Fitting a nanobody to a HigA family antitoxin

How does a binder grip a surface where oily side chains sit right beside charged ones? Covering hydrocarbon is favorable, but covering a carboxylate strips away its water, and something has to repay that cost. This is the problem posed by a site on an addiction module antidote protein of the HigA family, from Bacteroidota. The binder is a 126-residue nanobody. All structures and outcomes here come from computational prediction, so effects on binding are plausible estimates and not measurements.

Target sequence: MKKLRNISPGEVLQEEFLKPLNISQAKISKELGITPTRISEIINGNRRISADTAVRLSAFFGNSPKFWLGLQNDYEIENELIKNSFDLKQINRLKIGDFIKF

Starting nanobody: QVQLVESGGGLVQAGGSLRLSCAASGRTDSIFTIGWFRQAPGKEREIVGAIKFHVGITYYADSVRGRVTISRDYAQNTVYLQMNSLKPEDTAVYYCAANVRFSRKWPKKPEDYGYWGQGTQVTVSS

The predicted pose of the binder on its target:
Amino acid sequence: MKKLRNISPGEVLQEEFLKPLNISQAKISKELGITPTRISEIINGNRRISADTAVRLSAFFGNSPKFWLGLQNDYEIENELIKNSFDLKQINRLKIGDFIKF
Amino acid sequence: QVQLVESGGGLVQAGGSLRLSCAASGRTDSIFTIGWFRQAPGKEREIVGAIKFHVGITYYADSVRGRVTISRDYAQNTVYLQMNSLKPEDTAVYYCAANVRFSRKWPKKPEDYGYWGQGTQVTVSS
């Protein structure tokens, strides 16, 4: 059975935006005012998309900063669920009825 | 969650033109691709074309290439299907659909799309 990969925001940037529009990493780095190293780290999944980067991407592509931050949030949540599955199973769900009895 | 509403269907004579609209609402920033599909009586639902919602790049099925154009009004979250040189064989219920999951390939099958409109009837008389 094939394992599903967690898709980084950088992979989305590369595959859904840069490649289809024929935009190089050098060009996007220049347009955003972000170093080529920072862009390459994002694309390789080794650097998160910060709010600052999300706003710059949004200004350039015309989409919402929430698109970029949403991808980053989804990526980080999935990674956390994988990383901490045992610890998370130790957390008991709050029972609203118990809380109200006070 | 994404809601889609098609409009613009109707009766048109062969050789004519028609523009369909797909208004998206809800979590529209999550949309990767909007696809247009059609289903003729007794046939399976088939793709007509698709648009990458955020970048505007389009795909068209071979059966309609050159006769349809997909465009968007990004500010209004609306996608259009312009159909020209209509033929009786274009008679079908037309659907728009949204794909909210990343994929390296164009989503061309109905199962690739998680959200669907109600459909709008297009009838082309001879």

Residues are numbered sequentially along each chain, not by an antibody scheme. On the target, a helix carries the acidic Glu11, Glu15 and Glu16 among the nonpolar Val12, Phe17, Pro20 and Leu21. Nearby, a loop bearing Asn63 and Ser64 leads into a helix with Lys66, Phe67 and Leu71.

The nanobody meets this surface with Phe32 in CDR1; Lys52, His54, Val55 and Ile57 in CDR2; Phe102 and Arg104 in CDR3; and the framework residue Tyr74. Every replacement is made in the nanobody, and each variant is built on and compared with the current lead, initially the starting design.

If Phe32Asn + Val55Ile goes into the binder, is the complex predicted to be more or less stable? Result: less stable. In the lead, Phe32 lies against the target's Val12, Glu16 and Phe67, while Val55 touches its Phe17 and Leu21. The variant has no reliable modelled placement, so its contacts are unknown. Trading a ring for a small amide plausibly costs nonpolar contact, but the bulkier isoleucine could also contribute.

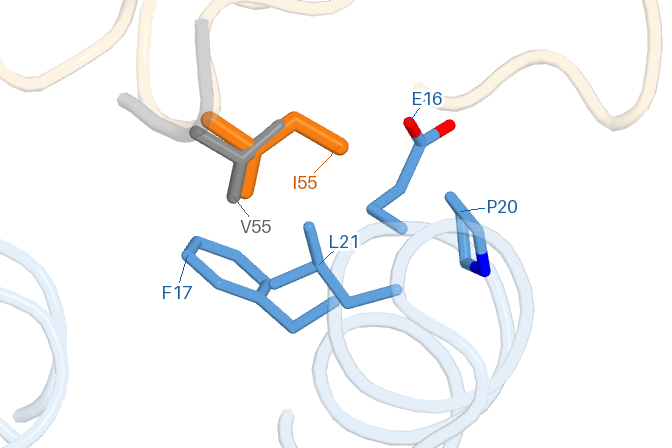
Val55Ile near Glu16, Phe17, Pro20 and Leu21, with the old side chain gray, the new one orange and target residues blue. The close-ups each come from a single predicted structure, whose polar contacts are dashed; some don't hold up in repeat predictions, and the text doesn't count them.

Is the Phe32Leu + Lys52Trp variant expected to hold onto the target as well as before? Result: no, it holds on far less well. Lys52 forms a salt bridge with the target's Glu16, which tryptophan cannot reproduce, and leucine lacks the flat face of Phe32. The model cannot settle on a bound arrangement, and either loss might be responsible.

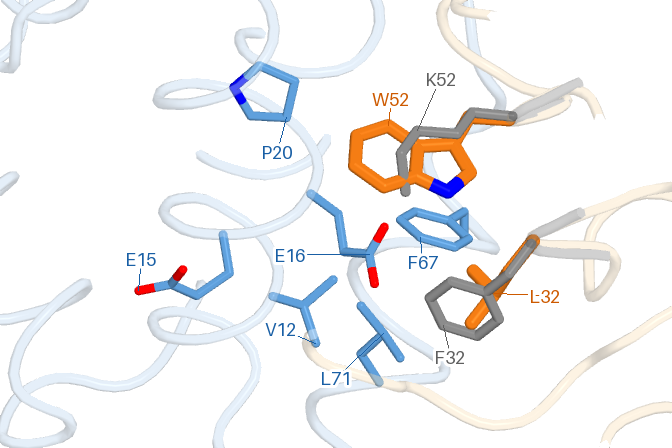
Phe32Leu + Lys52Trp with target residues including Val12, Glu16 and Phe67.

How does His54Gly fare against the current lead in the prediction? Result: it fares far worse. His54 rests against the target's Phe17, Asn63 and Phe67. Glycine removes that side chain and makes the CDR2 backbone more flexible. No dependable pose emerges, which suggests that this spot needs filling.

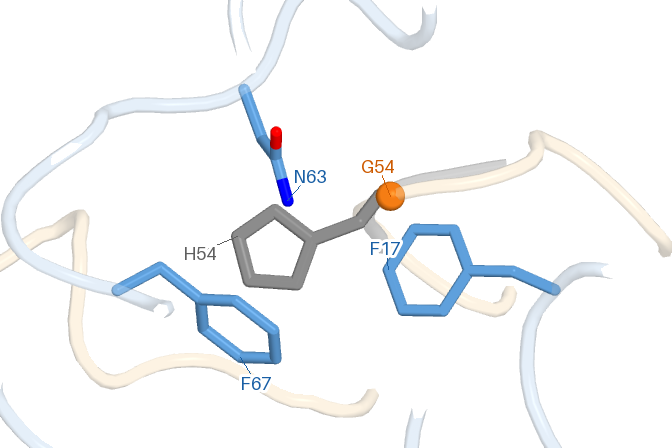
His54Gly beside the target's Phe17, Asn63 and Phe67.

Would Phe102Ile + Arg104Gln be a step backward or forward? Result: a step backward, with weaker predicted binding. Phe102 spans the target's Ile7, Glu11, Val12, Glu15 and Glu16, and isoleucine keeps all but Glu16. Arg104 makes salt bridges to Glu11 and Glu15, whereas glutamine merely leans on Glu15. The binder's Phe32 also leaves Phe67.

New links appear, a salt bridge from binder Arg27 to target Asp74 and a backbone hydrogen bond between binder Ser103 and target Glu16, but they apparently fail to compensate.

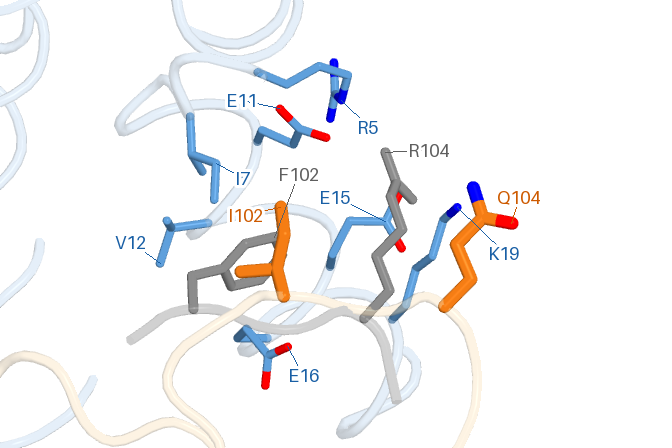
Phe102Ile + Arg104Gln with target residues including Ile7, Glu11, Val12, Glu15 and Glu16.

Is Ser103Arg predicted to be the better binder? Result: no, it is predicted to be comparable. Serine at this CDR3 position only grazes the target's Glu16, and arginine does the same. Neighboring Arg104 loses its contact and salt bridge with Glu15 at no evident cost, a hint that this pairing is not essential.

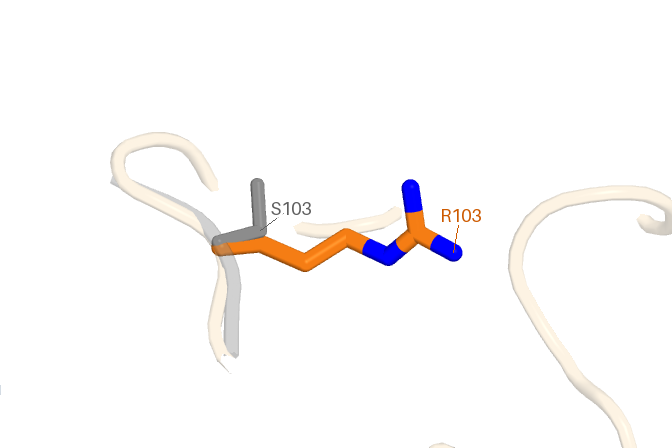
Ser103Arg, with no target residue near enough to draw.

What is the call on Lys105Arg: keep, cut or indifferent? Result: indifferent, as predicted binding is flat. Neither side chain at this CDR3 position makes lasting contact with the target, and the positive charge is preserved. The starting design remains the lead.

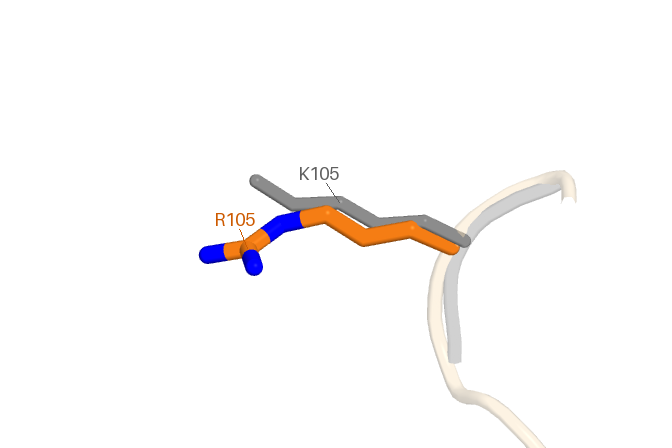
Lys105Arg, shown without target residues because none lies close by.

With His54Ser + Phe102Asn, would the modelled complex be more or less stable? Result: much less stable. Two rings give way to small polar groups, one facing the target's Phe17 and Phe67, the other its Ile7 and Val12. The variant cannot be placed with confidence. Lost packing is a likely cause, though its share at each position is unknown.

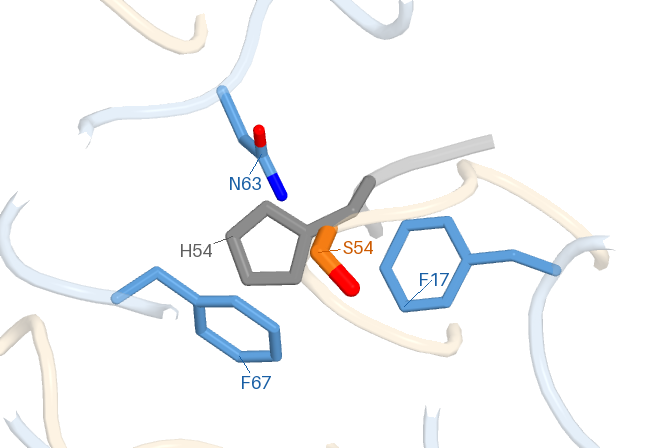
His54Ser with the target's Phe17, Asn63 and Phe67.

Does Phe102Trp + Arg104Gly hold onto the target as well as before in the model? Result: yes, and even better, so it becomes the current lead. Tryptophan covers the same target residues as phenylalanine and adds a hydrogen bond to Glu16. Its indole suits a mixed surface, offering a broad face for hydrocarbon and an NH for a carboxylate. The binder's Lys52 now also nestles against Glu16, while Phe32 slips off Val12 and Glu16.

Glycine gives up the salt bridges of Arg104, but also removes a positive charge from the vicinity of the target's Arg5 and Lys19. Since the replacements arrive together, the gain belongs to the pair.

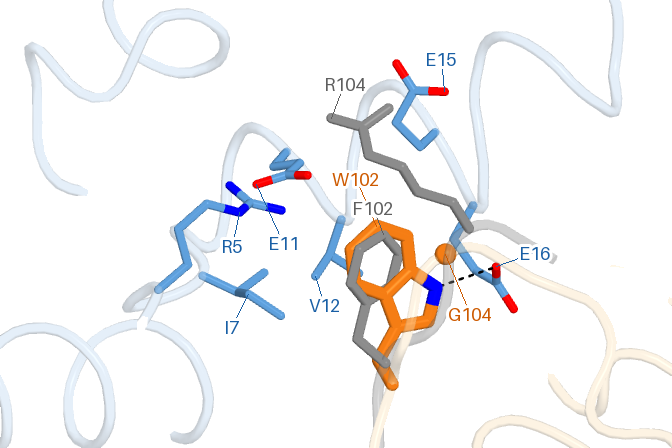
Phe102Trp + Arg104Gly with the target's Arg5, Ile7, Glu11, Val12, Glu15 and Glu16.

How is His54Gln predicted to fare against this new lead? Result: it fares better, and is carried forward with Trp102 and Gly104. Glutamine keeps histidine's contacts with the target's Phe17 and Phe67 and turns simple contact with Asn63 into a hydrogen bond. Its flexible chain seems long enough to lie along the rings while presenting an amide to the loop.

Elsewhere, the binder's Asp29 in CDR1 settles against Lys66, Phe32 regains Val12, and Tyr74 forms a hydrogen bond to the backbone of Ser64.

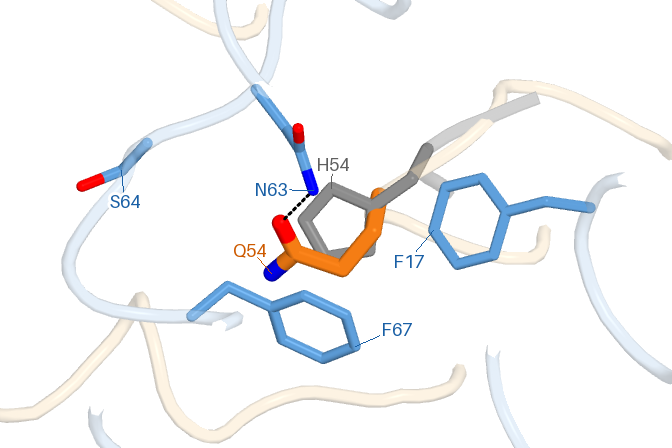
His54Gln among the target's Phe17, Asn63, Ser64 and Phe67.

Would Trp102Arg move predicted binding backward or forward? Result: backward, by a long way. Arginine forms salt bridges with the target's Glu11 and Glu16 and touches Glu15, but abandons Ile7 and Val12. Charge pairs near water often yield little net energy, and here they seem a poor substitute for a ring covering nonpolar surface.

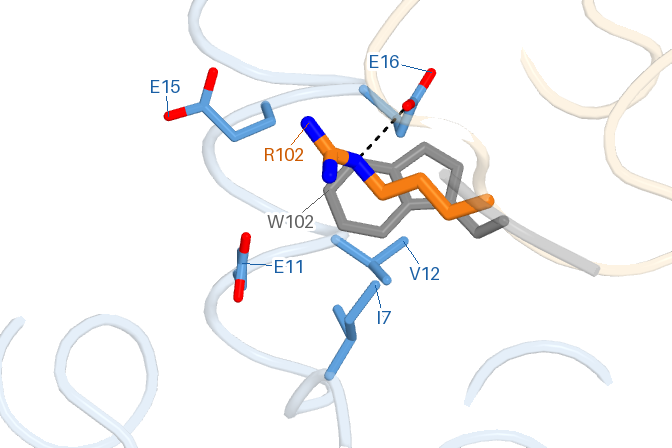
Trp102Arg facing the target's Ile7, Glu11, Val12, Glu15 and Glu16.

Is Phe32His + Lys105Glu predicted to be the better binder? Result: no, it is predicted to be far worse. In the current lead, Phe32 sits on the target's Val12, Phe67 and Leu71. Histidine loses Leu71 and gains a hydrogen bond to Glu16, and a salt bridge appears between binder Arg101 and target Glu78. Glu105, like the lysine before it, stays clear of the target, so any effect of that charge reversal is not visible in the contacts.

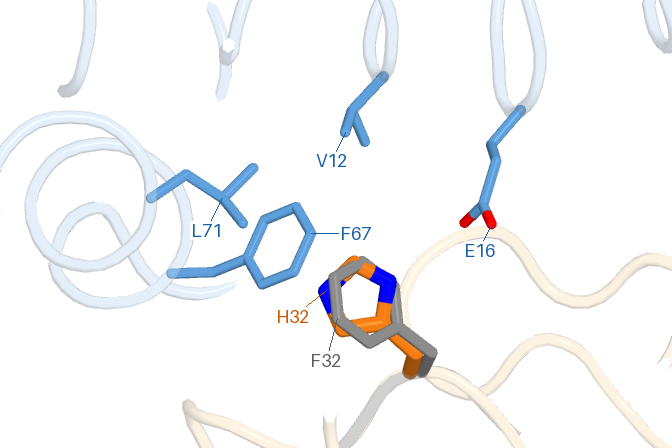
Phe32His with the target's Val12, Glu16, Phe67 and Leu71.

Keep, cut or indifferent on Asp29Thr? Result: indifferent, with computed binding about level. Threonine leans on the target's Lys66 just as aspartate does, so the negative charge appears unnecessary for this contact. The lead keeps Asp29.

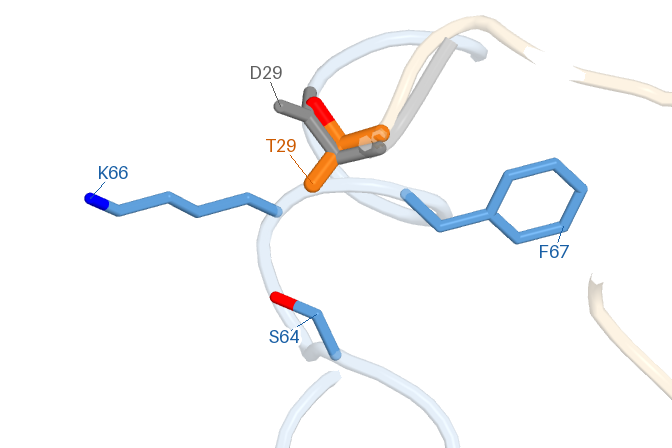
Asp29Thr near the target's Ser64, Lys66 and Phe67.

If Asp29Ala + Gln54Thr goes in, is the complex expected to be more or less stable? Result: far less stable. Alanine only skims the target's Ser64, Lys66 and Phe67. Threonine touches Phe17 and Asn63 but loses Phe67 and the hydrogen bond. The binder's Phe32 also leaves Val12, and Tyr74 loses its bond to Ser64. Shortening residue 54 fits the earlier glycine result, though alanine may share the blame.

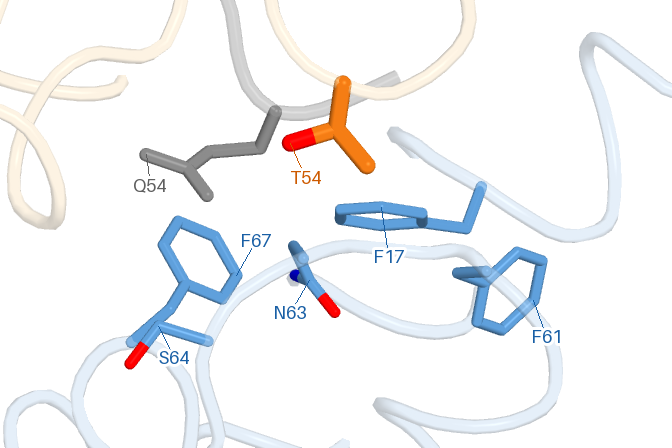
Gln54Thr with target residues including Phe17, Asn63, Ser64 and Phe67.

Is Trp102Tyr predicted to hold on as well as the current lead? Result: no, it holds on less well. Tyrosine preserves the hydrogen bond to the target's Glu16 and contact with Ile7 and Val12, but no longer covers Glu11 or Glu15. The binder's Phe32 loses Val12 too. A ring and a donor are apparently not enough, and the breadth of the indole seems to matter.

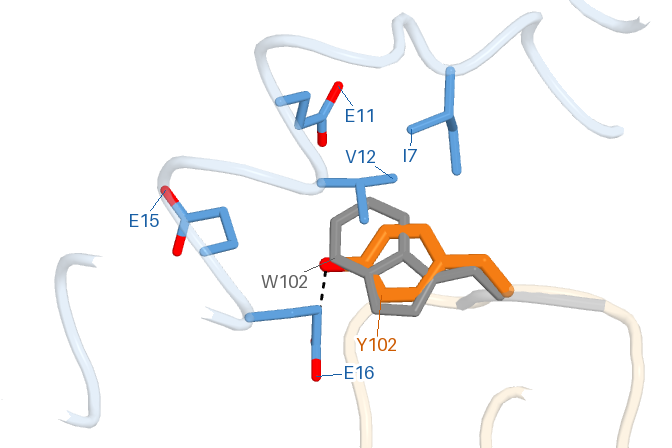
Trp102Tyr against the target's Ile7, Glu11, Val12, Glu15 and Glu16.

How does Phe32His alone fare in the prediction? Result: it fares worse. Histidine again trades the target's Leu71 for a hydrogen bond to Glu16, and the bridge from binder Arg101 to target Glu78 returns. A smaller, more polar ring probably suits this oily patch poorly. The drop is milder than with Lys105Glu included, suggesting that the glutamate carries its own cost, perhaps through long-range repulsion from the acidic helix.

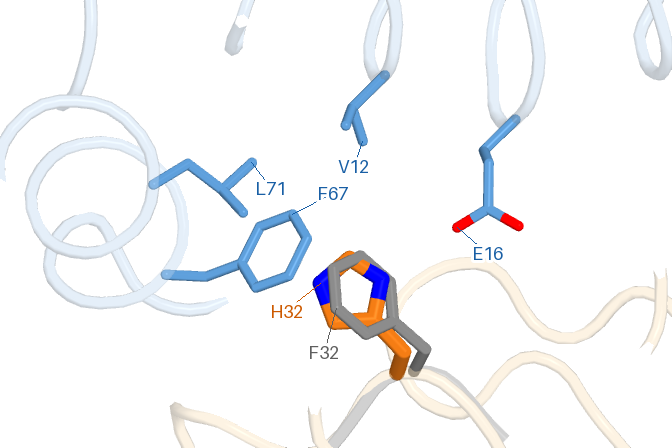
Phe32His beside the target's Val12, Glu16, Phe67 and Leu71.

Would Asp29Trp + Gln54Phe be a step backward or forward in the model? Result: a step backward. Tryptophan spreads over the target's Ser64, Lys66 and Phe67. Phenylalanine reaches Phe61 and keeps Phe17, but loses Phe67 and cannot hydrogen bond to Asn63. In the binder, Val55 comes off Phe17, Ile57 comes off Leu21, and Tyr74 loses its bond to Ser64. The added bulk may be pushing neighbors out of place.

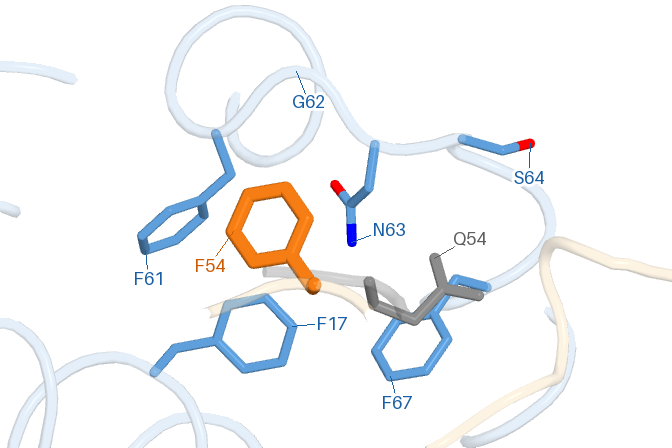
Gln54Phe with target residues including Phe17, Phe61, Asn63 and Phe67.

Is Phe32Tyr + Ile57Phe predicted to be the better binder? Result: no, it is predicted to be much worse. Tyrosine keeps the target's Val12, Phe67 and Leu71, and phenylalanine keeps Pro20 and Leu21, so the contacts do not explain the drop. A buried hydroxyl or crowding at position 57 is possible, but neither is tested alone.

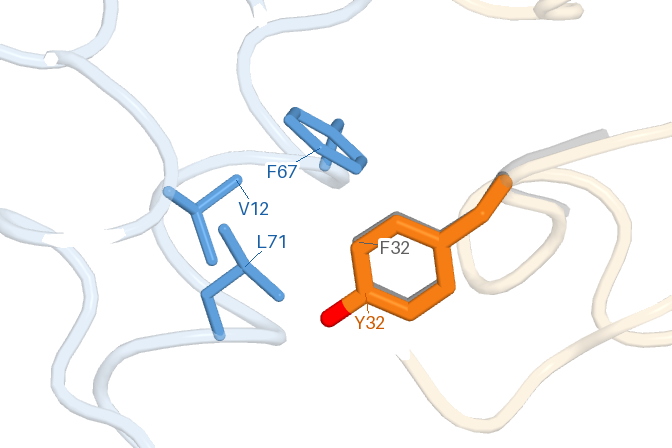
Phe32Tyr against the target's Val12, Phe67 and Leu71.

The best design overall carries His54Gln + Phe102Trp + Arg104Gly. It is predicted to bind far better than the starting nanobody, with moderate confidence in the modelled interface.

Final nanobody: QVQLVESGGGLVQAGGSLRLSCAASGRTDSIFTIGWFRQAPGKEREIVGAIKFQVGITYYADSVRGRVTISRDYAQNTVYLQMNSLKPEDTAVYYCAANVRWSGKWPKKPEDYGYWGQGTQVTVSS

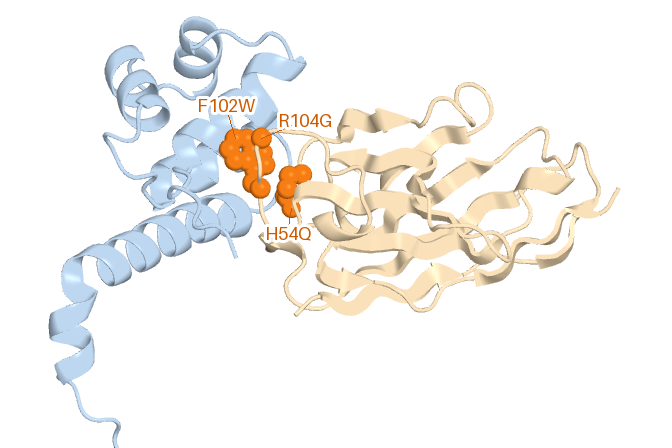
The whole final complex, with the target pale blue, the binder pale orange and side chains that differ from the start as orange spheres.

So what does this target want? The predictions favor nonpolar coverage with well-placed hydrogen bonds. At binder position 102, that means tryptophan, broad enough to span the target's Ile7, Val12 and neighboring glutamates while bonding to Glu16. At 54, it means glutamine, lying along Phe17 and Phe67 and bonding to Asn63. At 32, nothing tried improves on phenylalanine against Val12, Phe67 and Leu71.

Around these, the favored design retains Lys52 paired with the target's Glu16, Val55 and Ile57 on the patch formed by Phe17, Pro20 and Leu21, and Tyr74 at the Asn63 and Ser64 loop, although none of them is probed alone. Position 29 accepts aspartate or threonine, and 104 can be glycine when 102 is tryptophan.

The predictions argue against short side chains at 54, a polar ring at 32, extra bulk at 29 and 54 together, and probably a negative charge at 105. They also warn against giving up the ring at 102 for salt bridges: acidic as this helix is, its nonpolar surface still seems to need covering.